DUF2218 domain-containing protein (unclassified Sphingobium): nanobody design notes

The target is a DUF2218 domain-containing protein from unclassified Sphingobium, and the sequence used here may be one domain of a longer protein. The binder is a nanobody (VHH) of 123 residues. Both chains are numbered sequentially as shown, so the nanobody numbers do not follow an antibody numbering scheme.

Target sequence: MAESHVTIATTNSRRYQSQLCKHWGHKLNVEEHETHAIVKLPQALLTMHADDDALNVHLRADEAEGLEAMKHVVTSHLDRFAFREAPFDYLWNDA

Starting nanobody: QVQLVETGGGLVQAGGSLRLSCVASGGTSSILVMGWFRQAPGKERDFVAGIAIATGNAYYQDSVKGRFTISRDNAKNTVYLQMNSLKPEDTAVYYCKALSLPPGSDLQLEIVWGRGTLVTVSS

Computed backbone of the complex, before any changes:
């Protein structure tokens, strides 16, 4: 099991979370809850929690390969939706 | 489509070192991670080491930690495996693997394998 998280400083956190959920909702299992969203990516489970000034991102995978691959999938999609602020400084904290 | 070519295999004495190279071509901007697997005679293909292409984050099978180092040179689209303190148990065909996500693939990951390079560690 491999895990990592990153906190992305932005006041647009809820908008970006909603955009990611809508984008992936066409093809993936997406669960939107009151305080967070969960997306079942091909090789990892993505959990997002949007605060007023940050988007908190957590990835959990069975294997390190999937974790590392899905980091790039998440950041590349977020950079596209957040093109006015991108690129963010993605300082992933592996647990 | 991504293609992978391994080089650097050969015969080495126990305690010795080898450096494997894996050169990627075609669609290389879509590669997310690269890594090395090995298959000893009569065994399944086992993970050895991997590296995230964008960040350089490396991860290893426990049995090779401290002896093997994976690295990347993105300008050359190449990943290296430096194998030190080799043991007869390291004898295997070593395969390079890439995991890529081509543009417009709708999150359909592509797995690409190289042809393999034989490493023989004599006692």
């Amino acid at each position: 099991m491999a895990e990592s998280h990153v906190t992305i400083a932005t006041t647009n956190s809820r908008r970006y979370q909603s955009q990611l959920c809508k984008h992936w909702g066409h093809k993936l299992n997406v669960e939107e809850h009151e305080t967070h969203a969960i997306v079942k990516l091909p090789q990892a489970l993505l959990t997002m929690h949007a605060d007023d000034d940050a988007l908190n991102v957590h990835l959990r995978a069975d294997e390190a390969e999937g974790l590392e691959a899905m980091k790039h999938v998440v950041t590349s999609h977020l950079d596209r939706f957040a093109f006015r602020e991108a690129p963010f400084d993605y300082l992933w904290n592996d647990a | 489509q991504v293609q992978l070519v391994e080089t650097g295999g050969g015969l080495v004495q126990a305690g010795g070192s080898l450096r494997l190279s894996c050169v990627a071509s075609g669609g290389t901007s879509s590669i997310l991670v690269m890594g090395w697997f090995r298959q000893a005679p009569g065994k399944e293909r086992d993970f050895v080491a991997g590296i995230a292409i964008a960040t350089g984050n490396a991860y290893y099978q426990d049995s090779v930690k401290g002896r093997f180092t994976i690295s990347r040179d993105n300008a050359k689209n190449t990943v290296y495996l430096q194998m030190n303190s080799l043991k007869p148990e390291d004898t295997a065909v070593y395969y390079c693997k890439a995991l890529s996500l081509p543009p417009g693939s709708d999150l359909q990951l592509e797995i690409v394998w190289g042809r393999g390079t034989l490493v023989t560690v004599s006692s």

Every structure and every outcome on this page was computed, not measured; the effects on binding are plausible, but they remain predictions.

In the starting model, all three CDRs of the nanobody touched the target. From CDR1, L32 sat against the target's A69 and H72, and V33 against E65, E68 and A69, all on one helix. CDR2 met the same helix, with A52 resting on E68 and Y59 lying across A64, E65 and E68. The long CDR3 began there too: K97 made a salt bridge with E65, and L99 packed against the same residue. Further along, CDR3 reached a second region of the target. D106 formed a salt bridge with K27, L107 packed against W24 and L28, and L109 nestled against P42, Q43 and M70. The site was therefore mixed, with an acidic stretch (E65, E68), a basic spot (K27) and a greasier area around W24, L28, P42 and M70.

Each step below put one or two mutations into the working design, meaning the best design up to that point. A mutation was kept only if the result ranked better.

Step 1 changed two CDR3 residues of the starting design, K97->R and L107->I. The pair ranked better than the start, and both mutations were carried forward. R97 kept the salt bridge with the target's E65, as expected when one positively charged side chain replaces another. I107 still packed on W24 and L28 and now also touched K27 and P42. Nearby, the binder's D106 gained a hydrogen bond to H23, and N57 in CDR2 gained one to D94. The broader greasy contact of I107 may have helped, but the two mutations were made together, so this step alone cannot divide the credit.

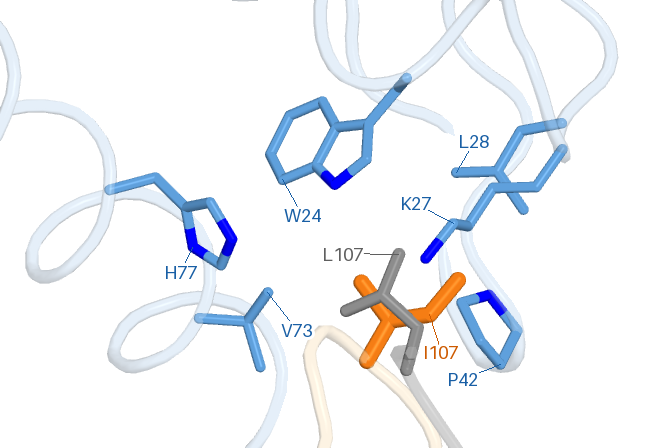
Close-up of L107->I, with the old side chain in gray, the new one in orange and the target's W24, K27, L28, P42, V73 and H77 in blue. Throughout, dashed lines are the polar contacts of just the one model drawn; the text goes by what most predictions agree on, which may be fewer bonds.

Step 2 tried A52->T in CDR2 together with I107->V in CDR3. The result ranked about level with the working design, which stayed as it was. T52 exchanged the alanine's packing on the target's E68 for a hydrogen bond to it. V107 held on to W24, L28 and P42 but no longer touched K27. Elsewhere, R97 added a salt bridge with E63, while N57 lost its contacts with E68 and D94. These gains and losses may roughly have cancelled out.

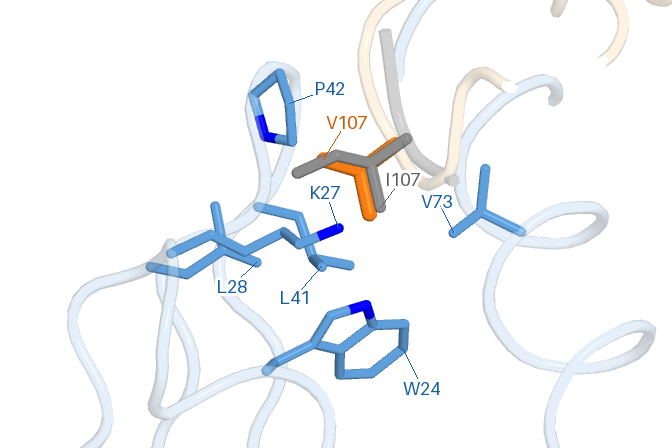
Close-up of I107->V, with the target's W24, K27, L28, L41, P42 and V73.

Step 3 paired N57->S in CDR2 with R97->K in CDR3. The double mutant was a far poorer predicted binder and was dropped. In the working design, N57 packed on the target's E68 and hydrogen-bonded to both E68 and D94, while R97 held its salt bridge with E65. The model of the variant was too uncertain for its new contacts to be read. Serine is shorter than asparagine and may not reach as far, but lysine had replaced arginine at the same time, so neither change can be blamed alone.

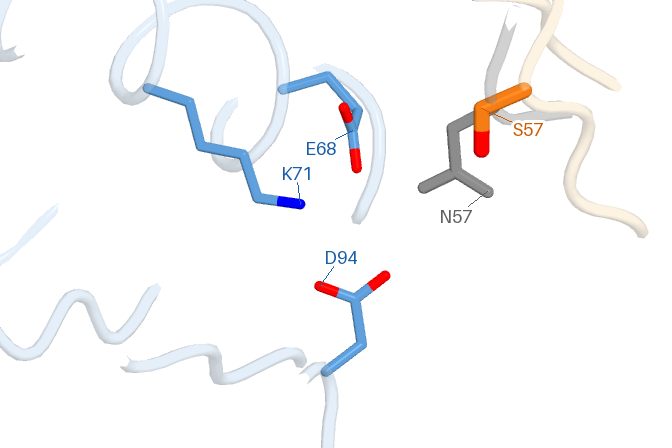
Close-up of N57->S, with the target's E68, K71 and D94.

Step 4 combined T55->V in CDR2 with L109->K in CDR3. Predicted affinity was much lower, and the working design was kept. T55 had only grazed the target's E68, whereas L109 had been packed against M70. No reliable placement came out for either new side chain. A charged lysine is a poor match for a greasy neighbor such as M70, which may explain much of the drop, although the step did not test the two mutations separately.

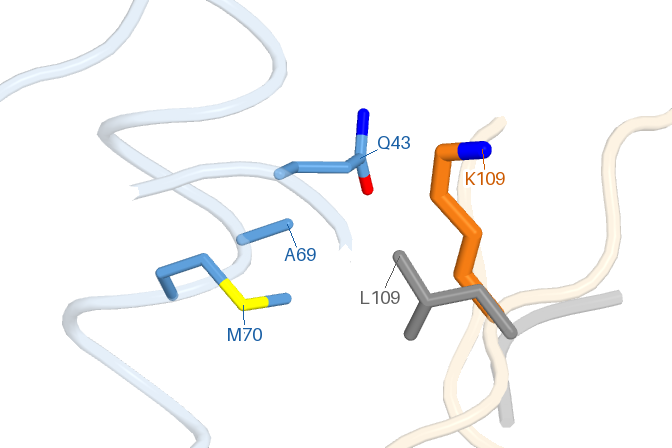
Close-up of L109->K, with the target's Q43, A69 and M70.

Step 5 changed a single CDR3 residue, D106->W. It was computed to be strongly unfavorable and was not kept. D106 was among the busiest residues in the working design: it made a salt bridge with the target's K27, hydrogen bonds to H23, W24 and H77, and packing contact with H23. The tryptophan variant gave no trustworthy pose. Tryptophan is large and has no negative charge to offer K27, so the loss of that pairing is a likely reason.

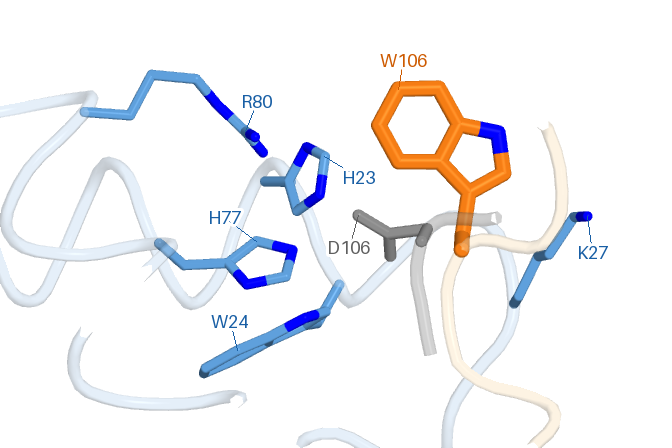
Close-up of D106->W, with the target's H23, W24, K27, H77 and R80.

Step 6 was I107->L in CDR3, which put back the starting residue while R97 stayed in place. It ranked worse, so isoleucine remained. L107 still packed on the target's W24, L28 and P42 but gave up K27. Around it, D106 lost its hydrogen bond to H23, and N57 lost its hydrogen bond to D94 and its packing on E68, while L109 gained contact with P42. Leucine and isoleucine are equally greasy and differ only in shape, so shape probably matters here. Because this mutation stood alone, it also suggests that isoleucine contributed to the gain in step 1.

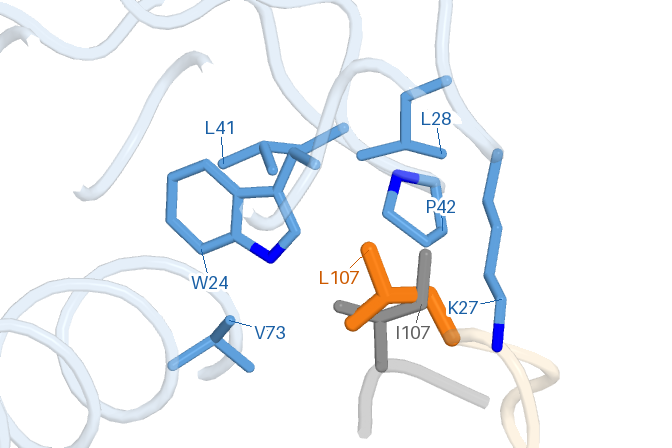
Close-up of I107->L, with the target's W24, K27, L28, L41, P42 and V73.

Step 7 changed P102->L, in the middle of CDR3. This was a better predicted binder than the working design, and L102 was carried forward alongside R97 and I107. Neither the proline nor the leucine made a steady contact with the target. Other contacts shifted a little: L109 gained packing on P42, while N57 lost its hydrogen bond to D94, and D106 lost its hydrogen bond to W24 and its packing on H23. On balance, the contacts do not explain the improvement. An effect on the loop itself is possible, but the model does not show one directly.

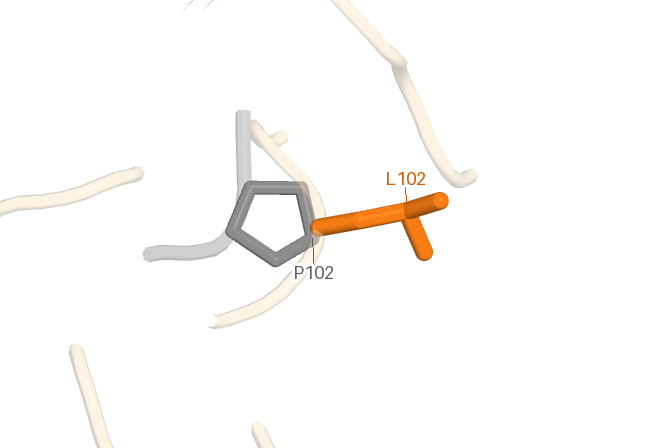
Close-up of P102->L, with the old binder laid onto the new pose and no target residue close enough to be drawn.

Step 8 tested L109->F near the end of CDR3. The variant ranked far worse, and leucine stayed. In the working design, L109 touched the target's P42, Q43 and M70. F109 kept the first two but lost M70. Phenylalanine is also greasy, so polarity is not the issue; its larger, flat ring may simply fit this spot less well.

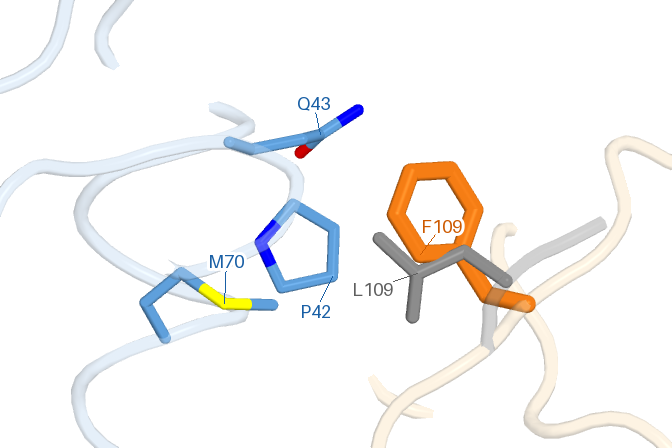
Close-up of L109->F, with the target's P42, Q43 and M70.

Step 9 replaced the neighboring greasy residue, I107->P. Predicted affinity fell sharply, and the mutation was dropped. The contacts of residue 107 itself gave little warning: I107 had packed on the target's L28 and P42, and P107 packed on both of those and on W24. The damage appeared next door, where D106 lost its salt bridge with K27 and its packing on H77. It gained a hydrogen bond to W24 and another from its backbone to K27, but these may not make up for the lost charge pairing.

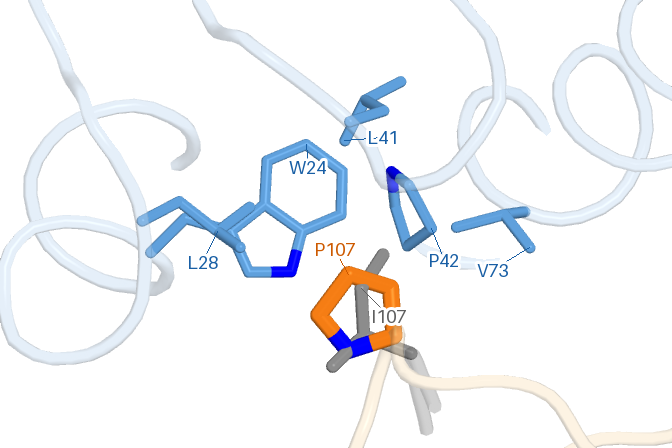
Close-up of I107->P, with the target's W24, L28, L41, P42 and V73.

Step 10 shortened two side chains together, L32->V in CDR1 and L101->G in CDR3. The pair was a much poorer predicted binder, and neither change was kept. L32 had rested on the target's A69 and H72, and V32 reached only H72. L101 had no more than a marginal contact with V73, and glycine had no steady contact at all. The loss spread further, as V33 came away from E68 and A69, and L109 from P42. Less greasy surface is a reasonable explanation, though the share of each mutation is unknown.

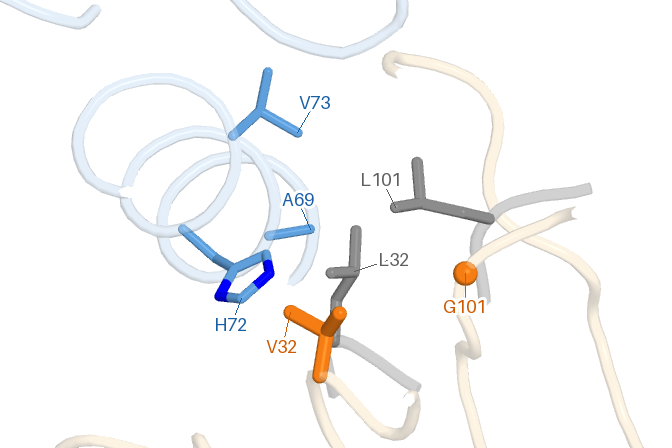
Close-up of L32->V and L101->G, with the target's A69, H72 and V73.

Step 11 was A52->H in CDR2. It was computed to be highly unfavorable, and alanine stayed. A52 is a small residue packed against the target's E68. The histidine variant could not be placed with confidence, so its contacts are unknown. Histidine is much bulkier than alanine, and a shortage of room is a plausible cause, especially as the smaller threonine had been part of a neutral pair in step 2.

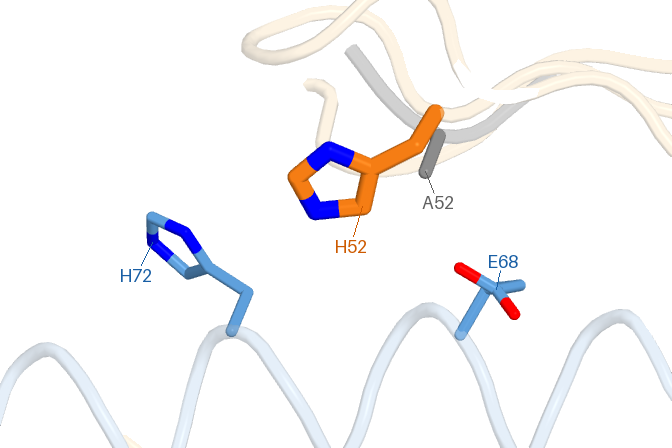
Close-up of A52->H, with the target's E68 and H72.

Step 12 returned to CDR3 with L109->D. The variant ranked far below the working design and was rejected. L109 had its usual packing on the target's P42, Q43 and M70, while the aspartate version yielded no dependable pose. Aspartate is charged and shorter than leucine, which suits it poorly to a place beside P42 and M70. This resembles the result for lysine in step 4, but here the mutation at 109 was tested alone.

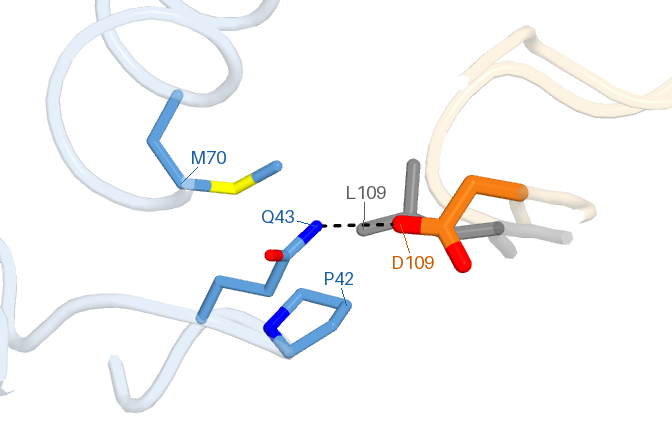
Close-up of L109->D, with the target's P42, Q43 and M70.

Step 13 tried an aromatic residue with a hydroxyl group at the same place, L109->Y. It too was a far weaker predicted binder, and L109 was retained. Y109 formed a hydrogen bond with the target's Q43 and packed on it, but it lost P42 and M70. The new polar contact apparently did not repay the lost greasy ones.

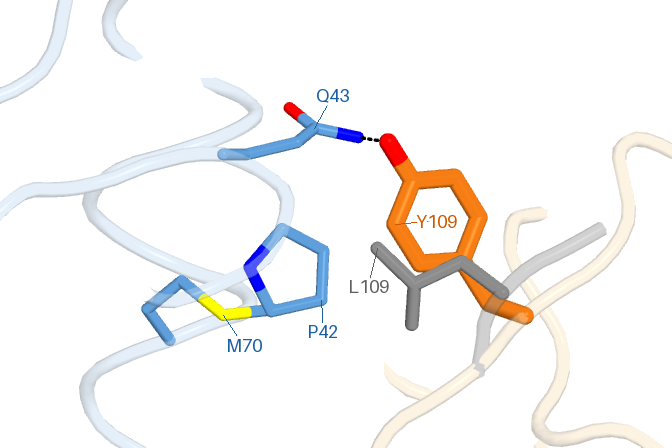
Close-up of L109->Y, with the target's P42, Q43 and M70.

Step 14 changed R97->Q at the start of CDR3. Predicted affinity was much lower, and arginine stayed. R97 made a salt bridge with the target's E65. Glutamine is polar but uncharged, so it cannot form that pairing, which is the likely reason for the drop. The variant's own pose was too uncertain to show what glutamine did instead.

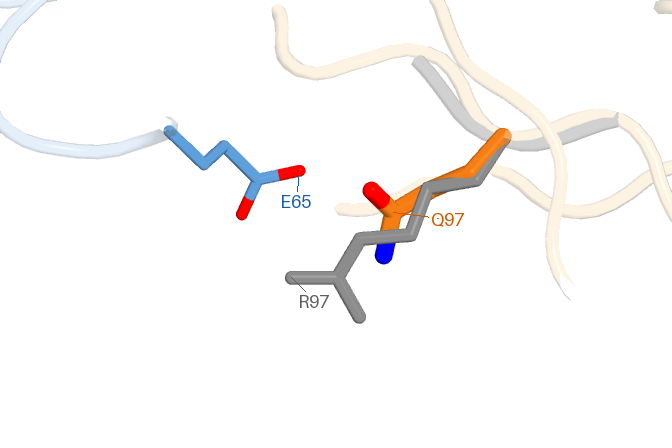
Close-up of R97->Q, with the variant laid onto the earlier design's pose and the target's E65 drawn.

Step 15 joined A52->K in CDR2 to L99->W in CDR3. The double mutant ranked far worse and was discarded. Before the change, A52 packed on the target's E68 and L99 on E65. On paper, a lysine near two glutamates looks attractive, but no reliable pose emerged to show such a pairing. Both new side chains are much larger than the old ones, so crowding is possible, and the step does not say which mutation did more harm.

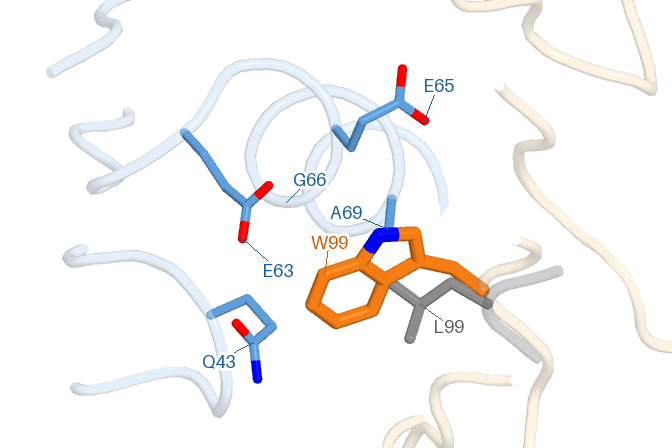
Close-up of L99->W, with the target's Q43, E63, E65, G66 and A69.

Step 16 was L101->E in CDR3. It was computed to be very unfavorable, and leucine was kept. Both L101 and E101 only brushed the target's V73, and D106 even gained packing on H23. The contacts therefore do not account for the size of the drop. The change from a greasy to a charged side chain may matter in some way that the contacts do not reveal.

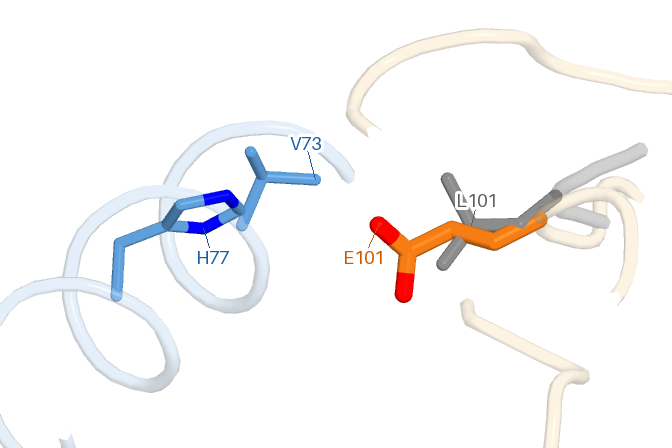
Close-up of L101->E, with the target's V73 and H77.

Step 17 put together L32->F in CDR1 and D106->N in CDR3. The pair was a far poorer predicted binder, and the working design did not change. L32 had packed on the target's A69 and H72. D106 had made its salt bridge with K27, hydrogen bonds to H23 and H77, and packing contact with H77. Neither new residue had a trustworthy placement. Asparagine is close to aspartate in size but has no charge, so it cannot keep the salt bridge; that probably hurt, though F32 may have added to the loss.

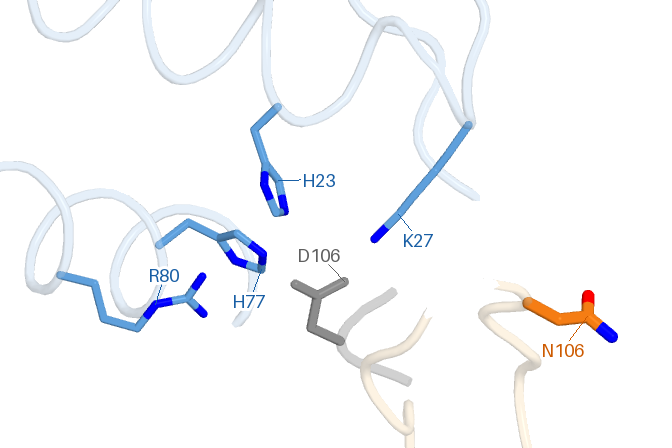
Close-up of D106->N, with the variant laid onto the earlier design's pose and the target's H23, K27, H77 and R80 drawn.

Step 18 changed two neighbors in CDR3, D106->Y and I107->L. Predicted affinity dropped heavily, and both mutations were left out. Y106 packed on the target's K27 but lost the salt bridge and the hydrogen bonds to H23 and H77. L107 actually touched more than I107 had, adding W24 and V73 to L28 and P42. The extra greasy contact evidently did not rescue the design, and the missing negative charge at 106 is the likelier problem, since I107->L alone had cost less in step 6.

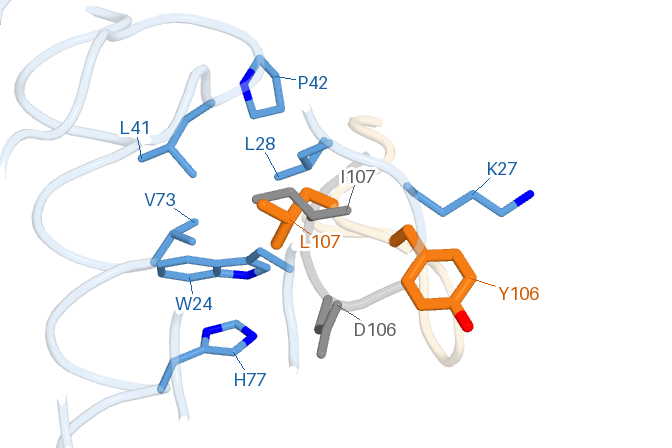
Close-up of I107->L and D106->Y, with the target's W24, K27, L28, L41, P42, V73 and H77.

Step 19 combined L99->Y with I107->D, both in CDR3. The variant ranked worse, though not by the wide margin seen in many other steps, and the working design stood. Y99 made many contacts, with hydrogen bonds to the target's Q43 and E63 and packing on Q43, E65, G66 and A69. D107 formed a salt bridge with K27 and a hydrogen bond to W24, but the greasy packing of I107 on L28 and P42 was gone, and L109 also lost P42 and Q43. The new polar contacts may have offset only part of that loss.

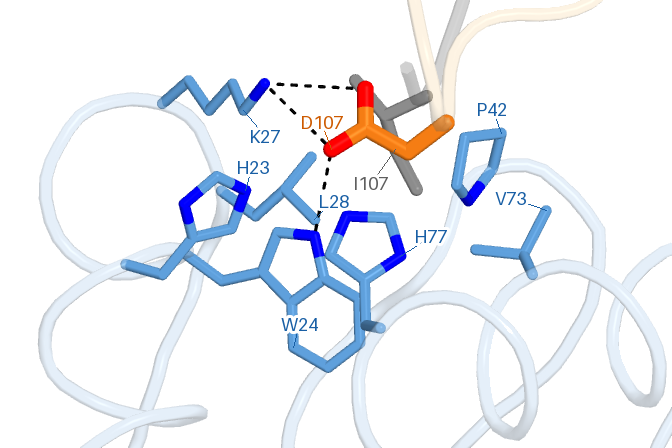
Close-up of I107->D, with the target's H23, W24, K27, L28, P42, V73 and H77.

That was the last step. The best design overall was the one from step 7, which differs from the start by K97->R, L107->I and P102->L. It ranked far better than the starting nanobody, and its interface was modelled with confidence.

Final nanobody: QVQLVETGGGLVQAGGSLRLSCVASGGTSSILVMGWFRQAPGKERDFVAGIAIATGNAYYQDSVKGRFTISRDNAKNTVYLQMNSLKPEDTAVYYCRALSLLPGSDIQLEIVWGRGTLVTVSS

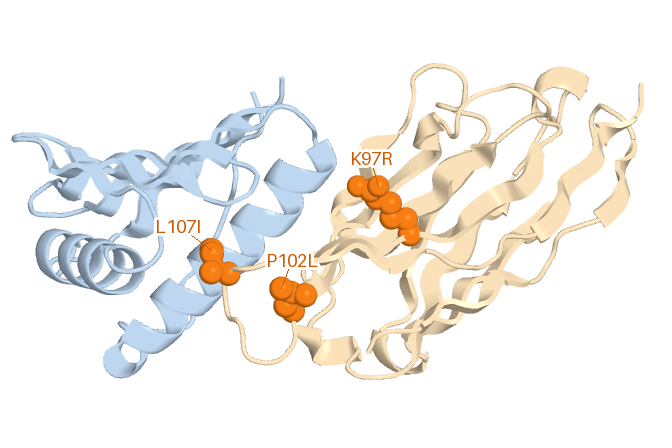
The whole final complex, with the target in pale blue, the binder in pale orange and the side chains that differ from the start shown as orange spheres.

Taken together, the predictions favor a binder that matches each part of this mixed site with its own chemistry. Opposite the target's K27, H23 and H77, they favor aspartate at position 106: tryptophan alone did badly, as did asparagine and tyrosine in pairs. Opposite E65, they favor a positive charge at 97. Arginine is in the best design and uncharged glutamine did badly, but arginine was never compared with lysine on its own.

Beside P42, Q43 and M70, position 109 favors leucine. Aspartate, phenylalanine and tyrosine each ranked far worse alone, and lysine did so in a pair, so both charge and aromatic bulk are best avoided there. Position 107, near L28 and P42, favors isoleucine. Leucine was worse and proline far worse, while valine looked tolerable in a pair with A52->T.

Against E68, position 52 favors a small side chain. Alanine was best, threonine was neutral in its pair, and the larger histidine and lysine went with heavy losses, the lysine alongside another mutation. L32, which rests on A69 and H72, is best left alone, though its variants were only tested in pairs. The same caution applies to N57 and L99. V33 and Y59 also line the acidic helix but were never varied, so their importance is inferred from contacts alone.

Finally, contacts are not the whole story. Leucine at 102 helped without touching the target, and glutamate at 101 hurt with hardly any change in contact, so CDR3 residues that point away from the interface still deserve care.